Designing an antibody Fv against a DUF6165 family protein

The target is a DUF6165 family protein from Alphaproteobacteria: MRLKIDVSPGEVIDKLVILSIKAAHIDAADKLAHVRREMAALEEVVGPVVRGHDALPPLIAELREINQALWDIEDALRVHEGKADFGPDFVARARLVYQTNDRRAAVKAKINDLLGSDIAEQKAYSV

The starting Fv, numbered sequentially along each chain, is: VH: EVQLVESGGGLVQPGGSLRLSCAASEFKFKEAPMSWVRQAPGKGLEWVSVIYFLDITFYADSVKGRFTISRDSSKNTLYLQMNSLRAEDTAVYYCARQPVPNNHIYWGQGTLVTVSS VL: DIQMTQPPSPLFASVGDRVTITCRASQSVYIYLAWYQQKPGKAPKLLIYKASDLRSGVPSRFSGSGSETEFTLTISSLQPDDFATYYCQQVFLYPYTFGQGTKVEIK

Every structure and every effect on binding described here comes from computation, not experiment.

Round 1 combines heavy I56Y and light Y30F, and the variant is predicted to bind less strongly than the start. Heavy Y56 keeps contact with target I60 but trades P57 for V50. Light F30, lacking a hydroxyl, loses the hydrogen bond to target R103. Either change could be responsible, and the starting design remains the current lead.

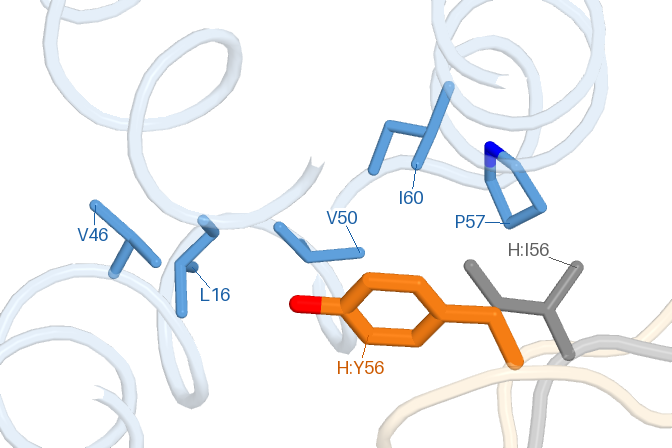
Heavy I56Y near target V50, P57 and I60, with the old side chain gray, the new one orange and target residues blue. The close-ups each come from a single predicted structure, whose polar contacts are dashed; some don't hold up in repeat predictions, and the text doesn't count them.

Round 2 makes heavy P101R and light Y94T, and computed affinity improves. Heavy P101 has no stable partner, whereas the longer arginine reaches target H25. Light position 94 makes no lasting contact as either residue, so the arginine is the likelier contributor, although it is not tested alone. Both replacements are carried forward.

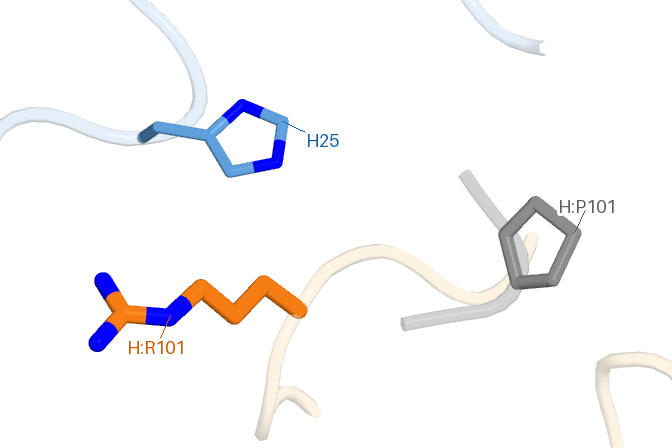
Heavy P101R beside target H25, with the old binder laid onto the new pose.

In round 3, heavy E31D and P33N together are predicted to enhance affinity. The shorter aspartate retains the salt bridge to target R36 while letting go of A24. Heavy N33 only grazes target R64 and E65, where proline rested against R64. Elsewhere, heavy V100 meets target A24, light E68 meets target L96 and light L93 meets target E65, although heavy F27 loses its backbone hydrogen bond to target R36. The benefit may therefore lie in how the whole Fv settles. Both replacements join the current lead.

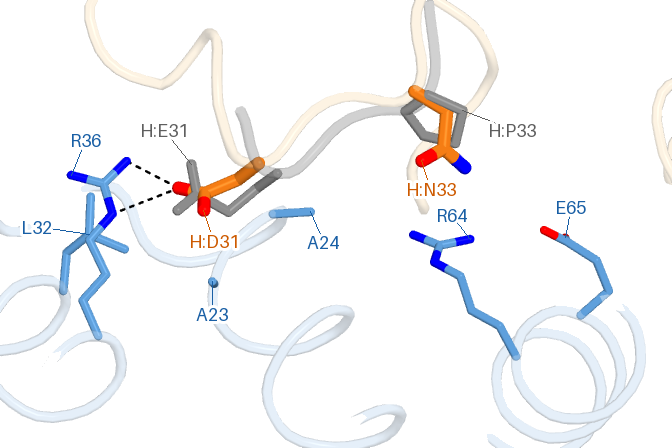
Heavy E31D and P33N with target A23, A24, R36, R64 and E65.

Round 4 tests heavy Y52V, which, per the model, greatly lowers affinity. This CDR-H2 tyrosine lies against target A61 and R64 and hydrogen bonds to E65. Valine holds none of these contacts, presumably because it lacks both the reach and the hydroxyl. The tyrosine stays.

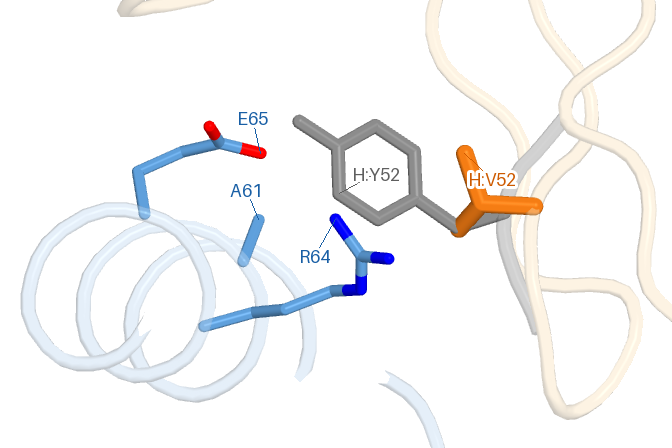
Heavy Y52V facing target A61, R64 and E65.

Round 5 pairs heavy N33Q with F53L, and the prediction is strongly affinity-reducing. Glutamine makes firmer contact with target R64. Leucine still covers target L16, V17 and S20 but no longer spans to I60 and R64, suggesting that this site between helices suits an aromatic ring. The two effects cannot be separated, and neither replacement is kept.

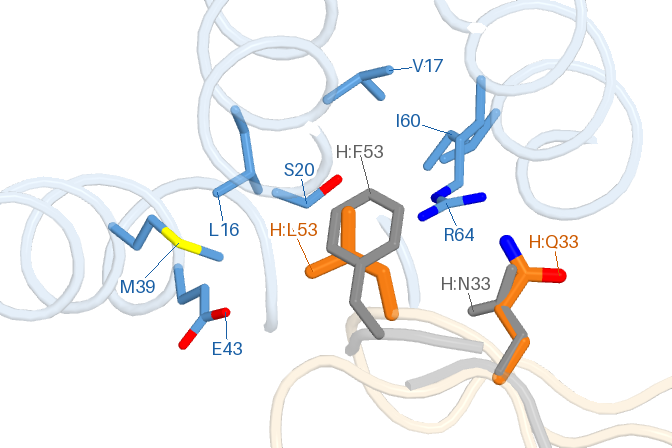
Heavy F53L and N33Q among target L16, V17, S20, I60 and R64.

Round 6 introduces heavy N103L and light Y32L, a variant expected to show weaker binding than the current lead. Heavy position 103 only brushes target A24 either way. Light L32 still touches target A69 but gives up the tyrosine's hydrogen bonds to D72 and the backbone of Q68 and A69, a plausible cost. The pair is dropped.

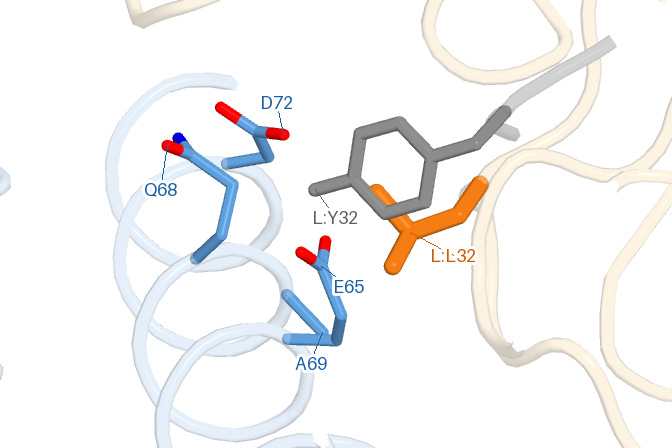
Light Y32L beside target Q68, A69 and D72.

In round 7, the heavy D31F and R101Y variant is predicted to bind far less strongly. Heavy F31 lies against target R36 and M39 but cannot form the aspartate's salt bridge. In the current lead, heavy R101 contacts target H25 and W71 and pairs with D75, whereas tyrosine turns to target R64 and Q68. Losing charge pairing in both loops may outweigh the new contacts, and the lead is unchanged.

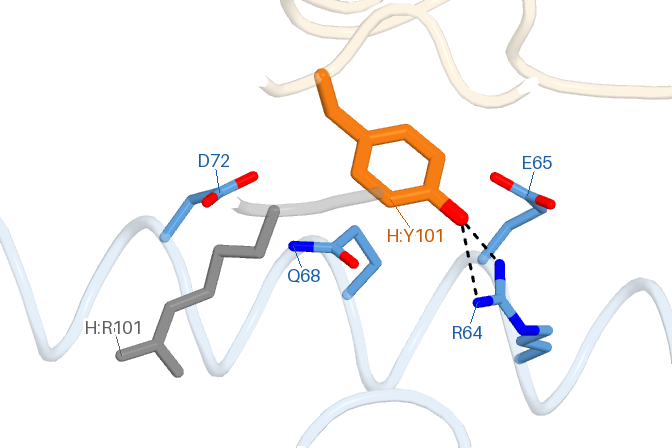
Heavy R101Y near target R64 and Q68, with the old binder laid onto the new pose.

Round 8 makes heavy N102P, and computed affinity is about level with the current lead. Asparagine only skims target H25 and proline has no stable contact, so this CDR-H3 side chain seems to contribute little. The asparagine is retained.

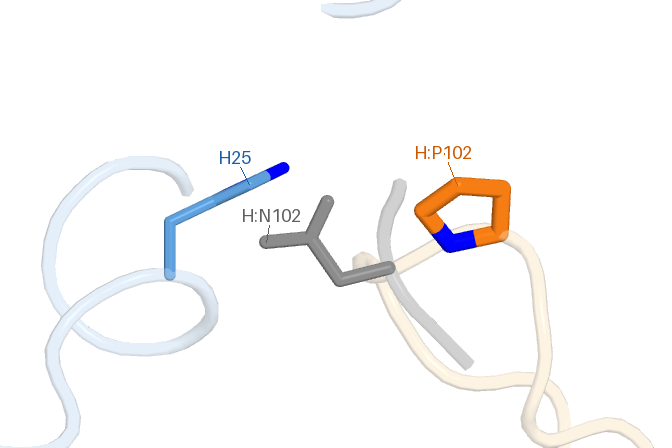
Heavy N102P near target H25.

In round 9, the heavy L54W replacement is predicted to reduce affinity sharply. Leucine fits against target L16 and E43. The tryptophan variant cannot be placed reliably, so its contacts are unknown, and crowding by the larger ring is only a possibility. Leucine stays.

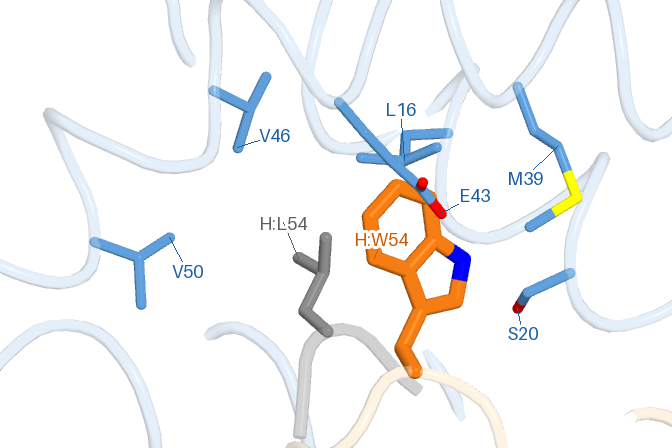
Heavy L54W near target L16, E43 and V46, with the variant laid onto the earlier design's pose.

Round 10 tries light Y30F alone, and the model indicates much lower affinity. The tyrosine now lies across target A69, I73, L96 and T100 and hydrogen bonds to T100. Phenylalanine loses that bond and exchanges target I73 and L96 for R103, while neighboring light Y32 loses its bond to the target A69 backbone. The hydroxyl may help position CDR-L1, and the tyrosine is kept.

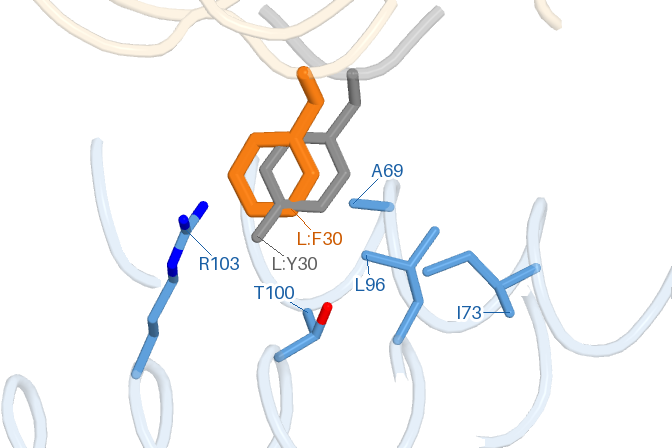
Light Y30F among target A69, I73, L96, T100 and R103.

Round 11 brings heavy L54F, for which the prediction is strongly affinity-reducing. As with tryptophan, no trustworthy pose emerges. Together, the two results suggest that the space beside target L16 and E43 accepts leucine more readily than a rigid ring. The current lead stands.

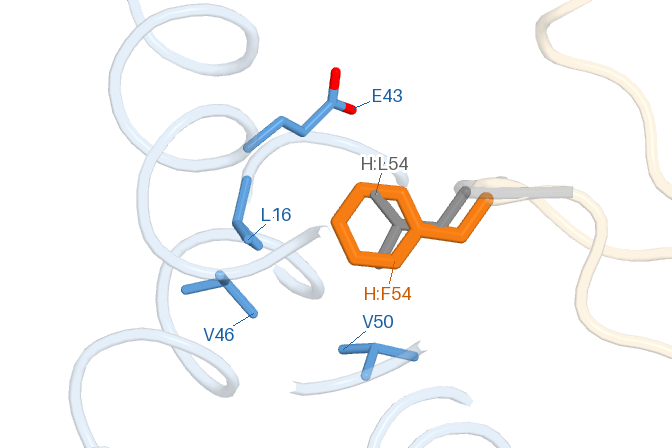
Heavy L54F near target L16, E43, V46 and V50.

Round 12 combines heavy K30W and D31I, and weaker binding is expected. Tryptophan removes a positive charge close to target R36 and contacts L32, R36 and M39. Isoleucine reaches target S20 and M39 but forfeits the R36 salt bridge. As in round 7, added hydrophobic contact apparently fails to repay that loss, though neither round isolates it. Neither replacement is adopted.

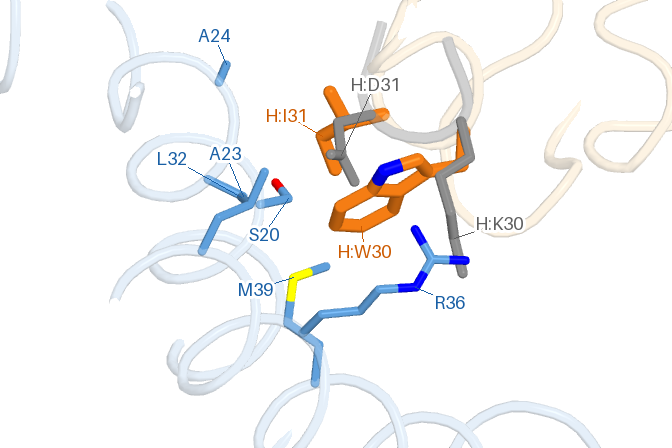
Heavy D31I and K30W with target S20, L32, R36 and M39.

In round 13, the heavy R101K and light Y30V variant is predicted to bind less strongly. Lysine pairs with target D27 but leaves the arginine's partners H25, W71 and D75. The small valine retains only target L96 and cannot hydrogen bond to T100. Either loss could matter, and both replacements are discarded.

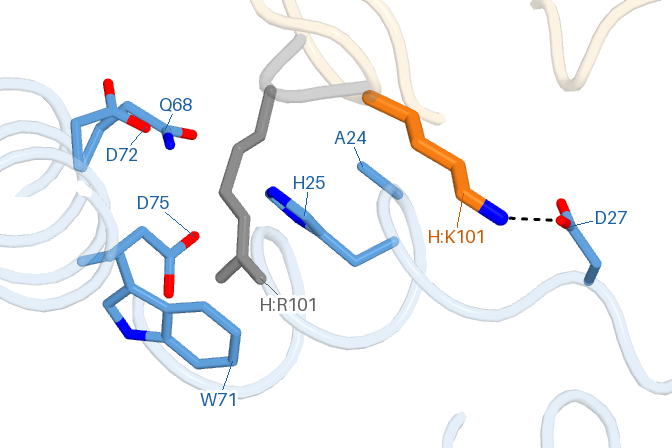
Heavy R101K with target H25, D27, W71 and D75.

Round 14 makes heavy N33I and light Y32E, and computed affinity is roughly on par with the current lead. Isoleucine rests against target R64. Glutamate loses the tyrosine's hydrogen bonds and brings a negative charge close to target D72, which would ordinarily be costly. The isoleucine, or new contacts from light I31 to target D72 and I73, may compensate, but the contacts do not clearly explain the result. The pair is not carried forward.

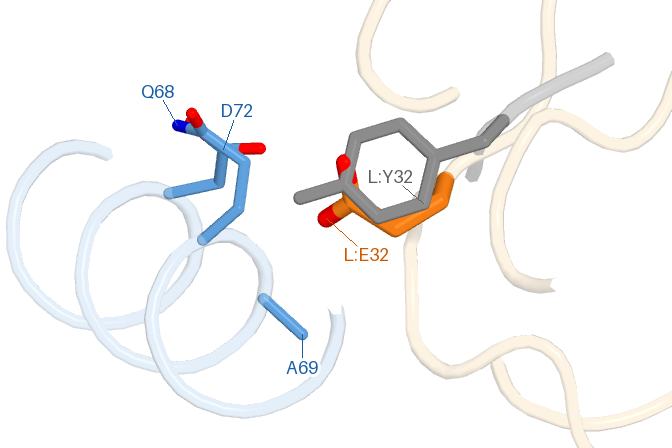
Light Y32E beside target Q68, A69 and D72.

In round 15, light Y32F and L93F are predicted to reduce affinity greatly. Light F93 touches target E62 and E65 just as leucine does. Light F32 stays against the helix without the tyrosine's hydrogen bonds, and light Y30 slips off target A69 and I73. Since round 14 loses the same bonds at little net cost, the missing hydroxyl may be only part of the explanation. Both original residues stay.

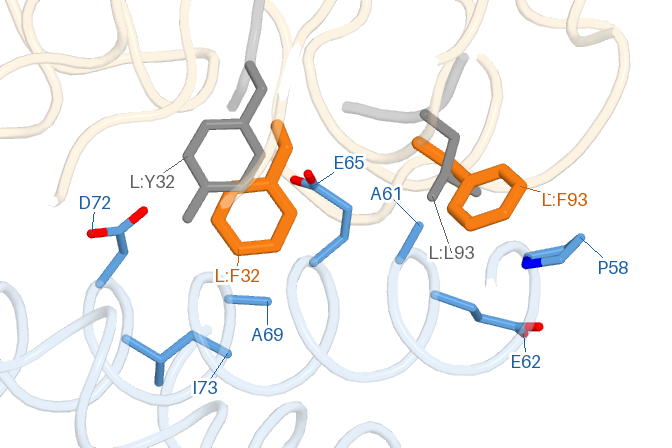
Light Y32F and L93F along target E62, E65, A69, D72 and I73.

Round 16 tests heavy F53Y, which, per the model, boosts affinity. The ring keeps target L16, S20 and R64, exchanges V17 and I60 for M39, and gains a hydrogen bond to E43. Heavy R101 also picks up target A24. Tyrosine appears to suit a largely hydrophobic site with an acid at its edge, and this variant becomes the current lead.

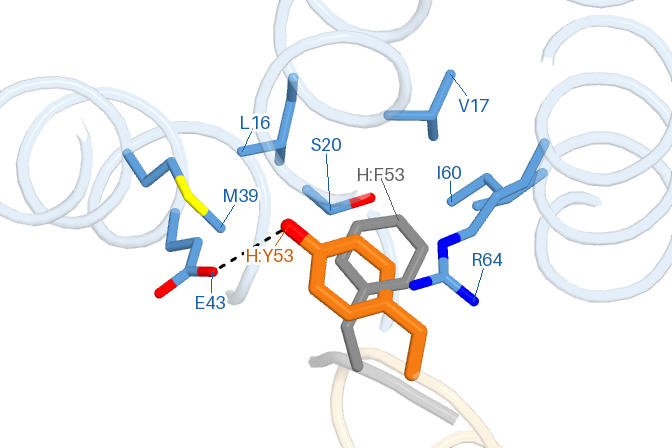
Heavy F53Y among target L16, S20, M39, E43 and R64.

Round 17 introduces heavy Y53I and light Y32R, and binding is expected to be weaker than in the current lead. Isoleucine touches target L16, V17 and S20 but loses M39, R64 and the bond to E43. Arginine forms salt bridges with target E65 and D72 in place of the tyrosine's hydrogen bonds. The whole pose also moves, which makes the cause hard to assign, and the pair is dropped.

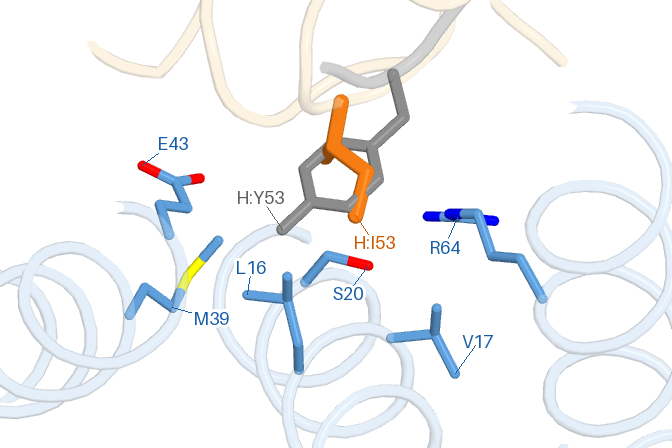
Heavy Y53I among target L16, V17, S20, M39, E43 and R64.

The best design overall is that of round 16, carrying heavy E31D, P33N, F53Y and P101R with light Y94T. Its interface is modelled with confidence, and it is predicted to bind far more strongly than the start. Its sequence is: VH: EVQLVESGGGLVQPGGSLRLSCAASEFKFKDANMSWVRQAPGKGLEWVSVIYYLDITFYADSVKGRFTISRDSSKNTLYLQMNSLRAEDTAVYYCARQPVRNNHIYWGQGTLVTVSS VL: DIQMTQPPSPLFASVGDRVTITCRASQSVYIYLAWYQQKPGKAPKLLIYKASDLRSGVPSRFSGSGSETEFTLTISSLQPDDFATYYCQQVFLTPYTFGQGTKVEIK

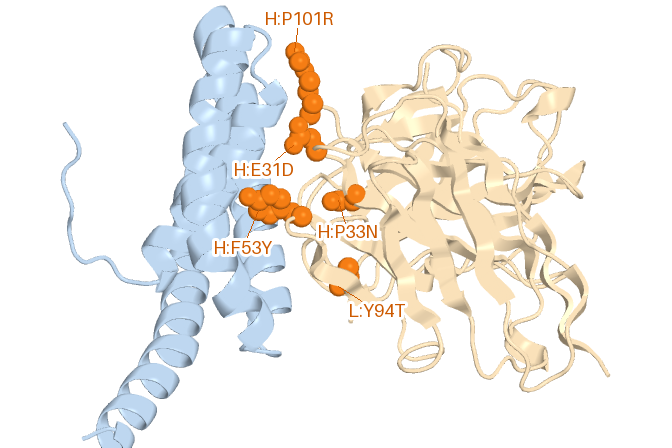
The final complex, with the target pale blue, the binder pale orange and side chains that differ from the start as orange spheres.

Against this target, the predictions favor an interface built on heavy CDR-H2. Heavy Y52 lies on target A61 and R64 and bonds to E65, while heavy Y53 spans target L16, S20, M39 and R64 and bonds to E43. Variants with smaller aliphatic residues at either position fare worse. Heavy position 54 has the opposite preference, favoring leucine over an aromatic ring.

Around this core, the predictions favor an acid at heavy 31 opposite target R36, and arginine at heavy 101, which in the final model contacts target A24 and H25 and pairs with D27. Both preferences rest on paired replacements. On the light chain they favor Y30, with its hydroxyl on target T100, and less conclusively Y32 beside target A69 and D72. The recurring move to avoid is exchanging a hydrogen bond or salt bridge for hydrophobic contact alone.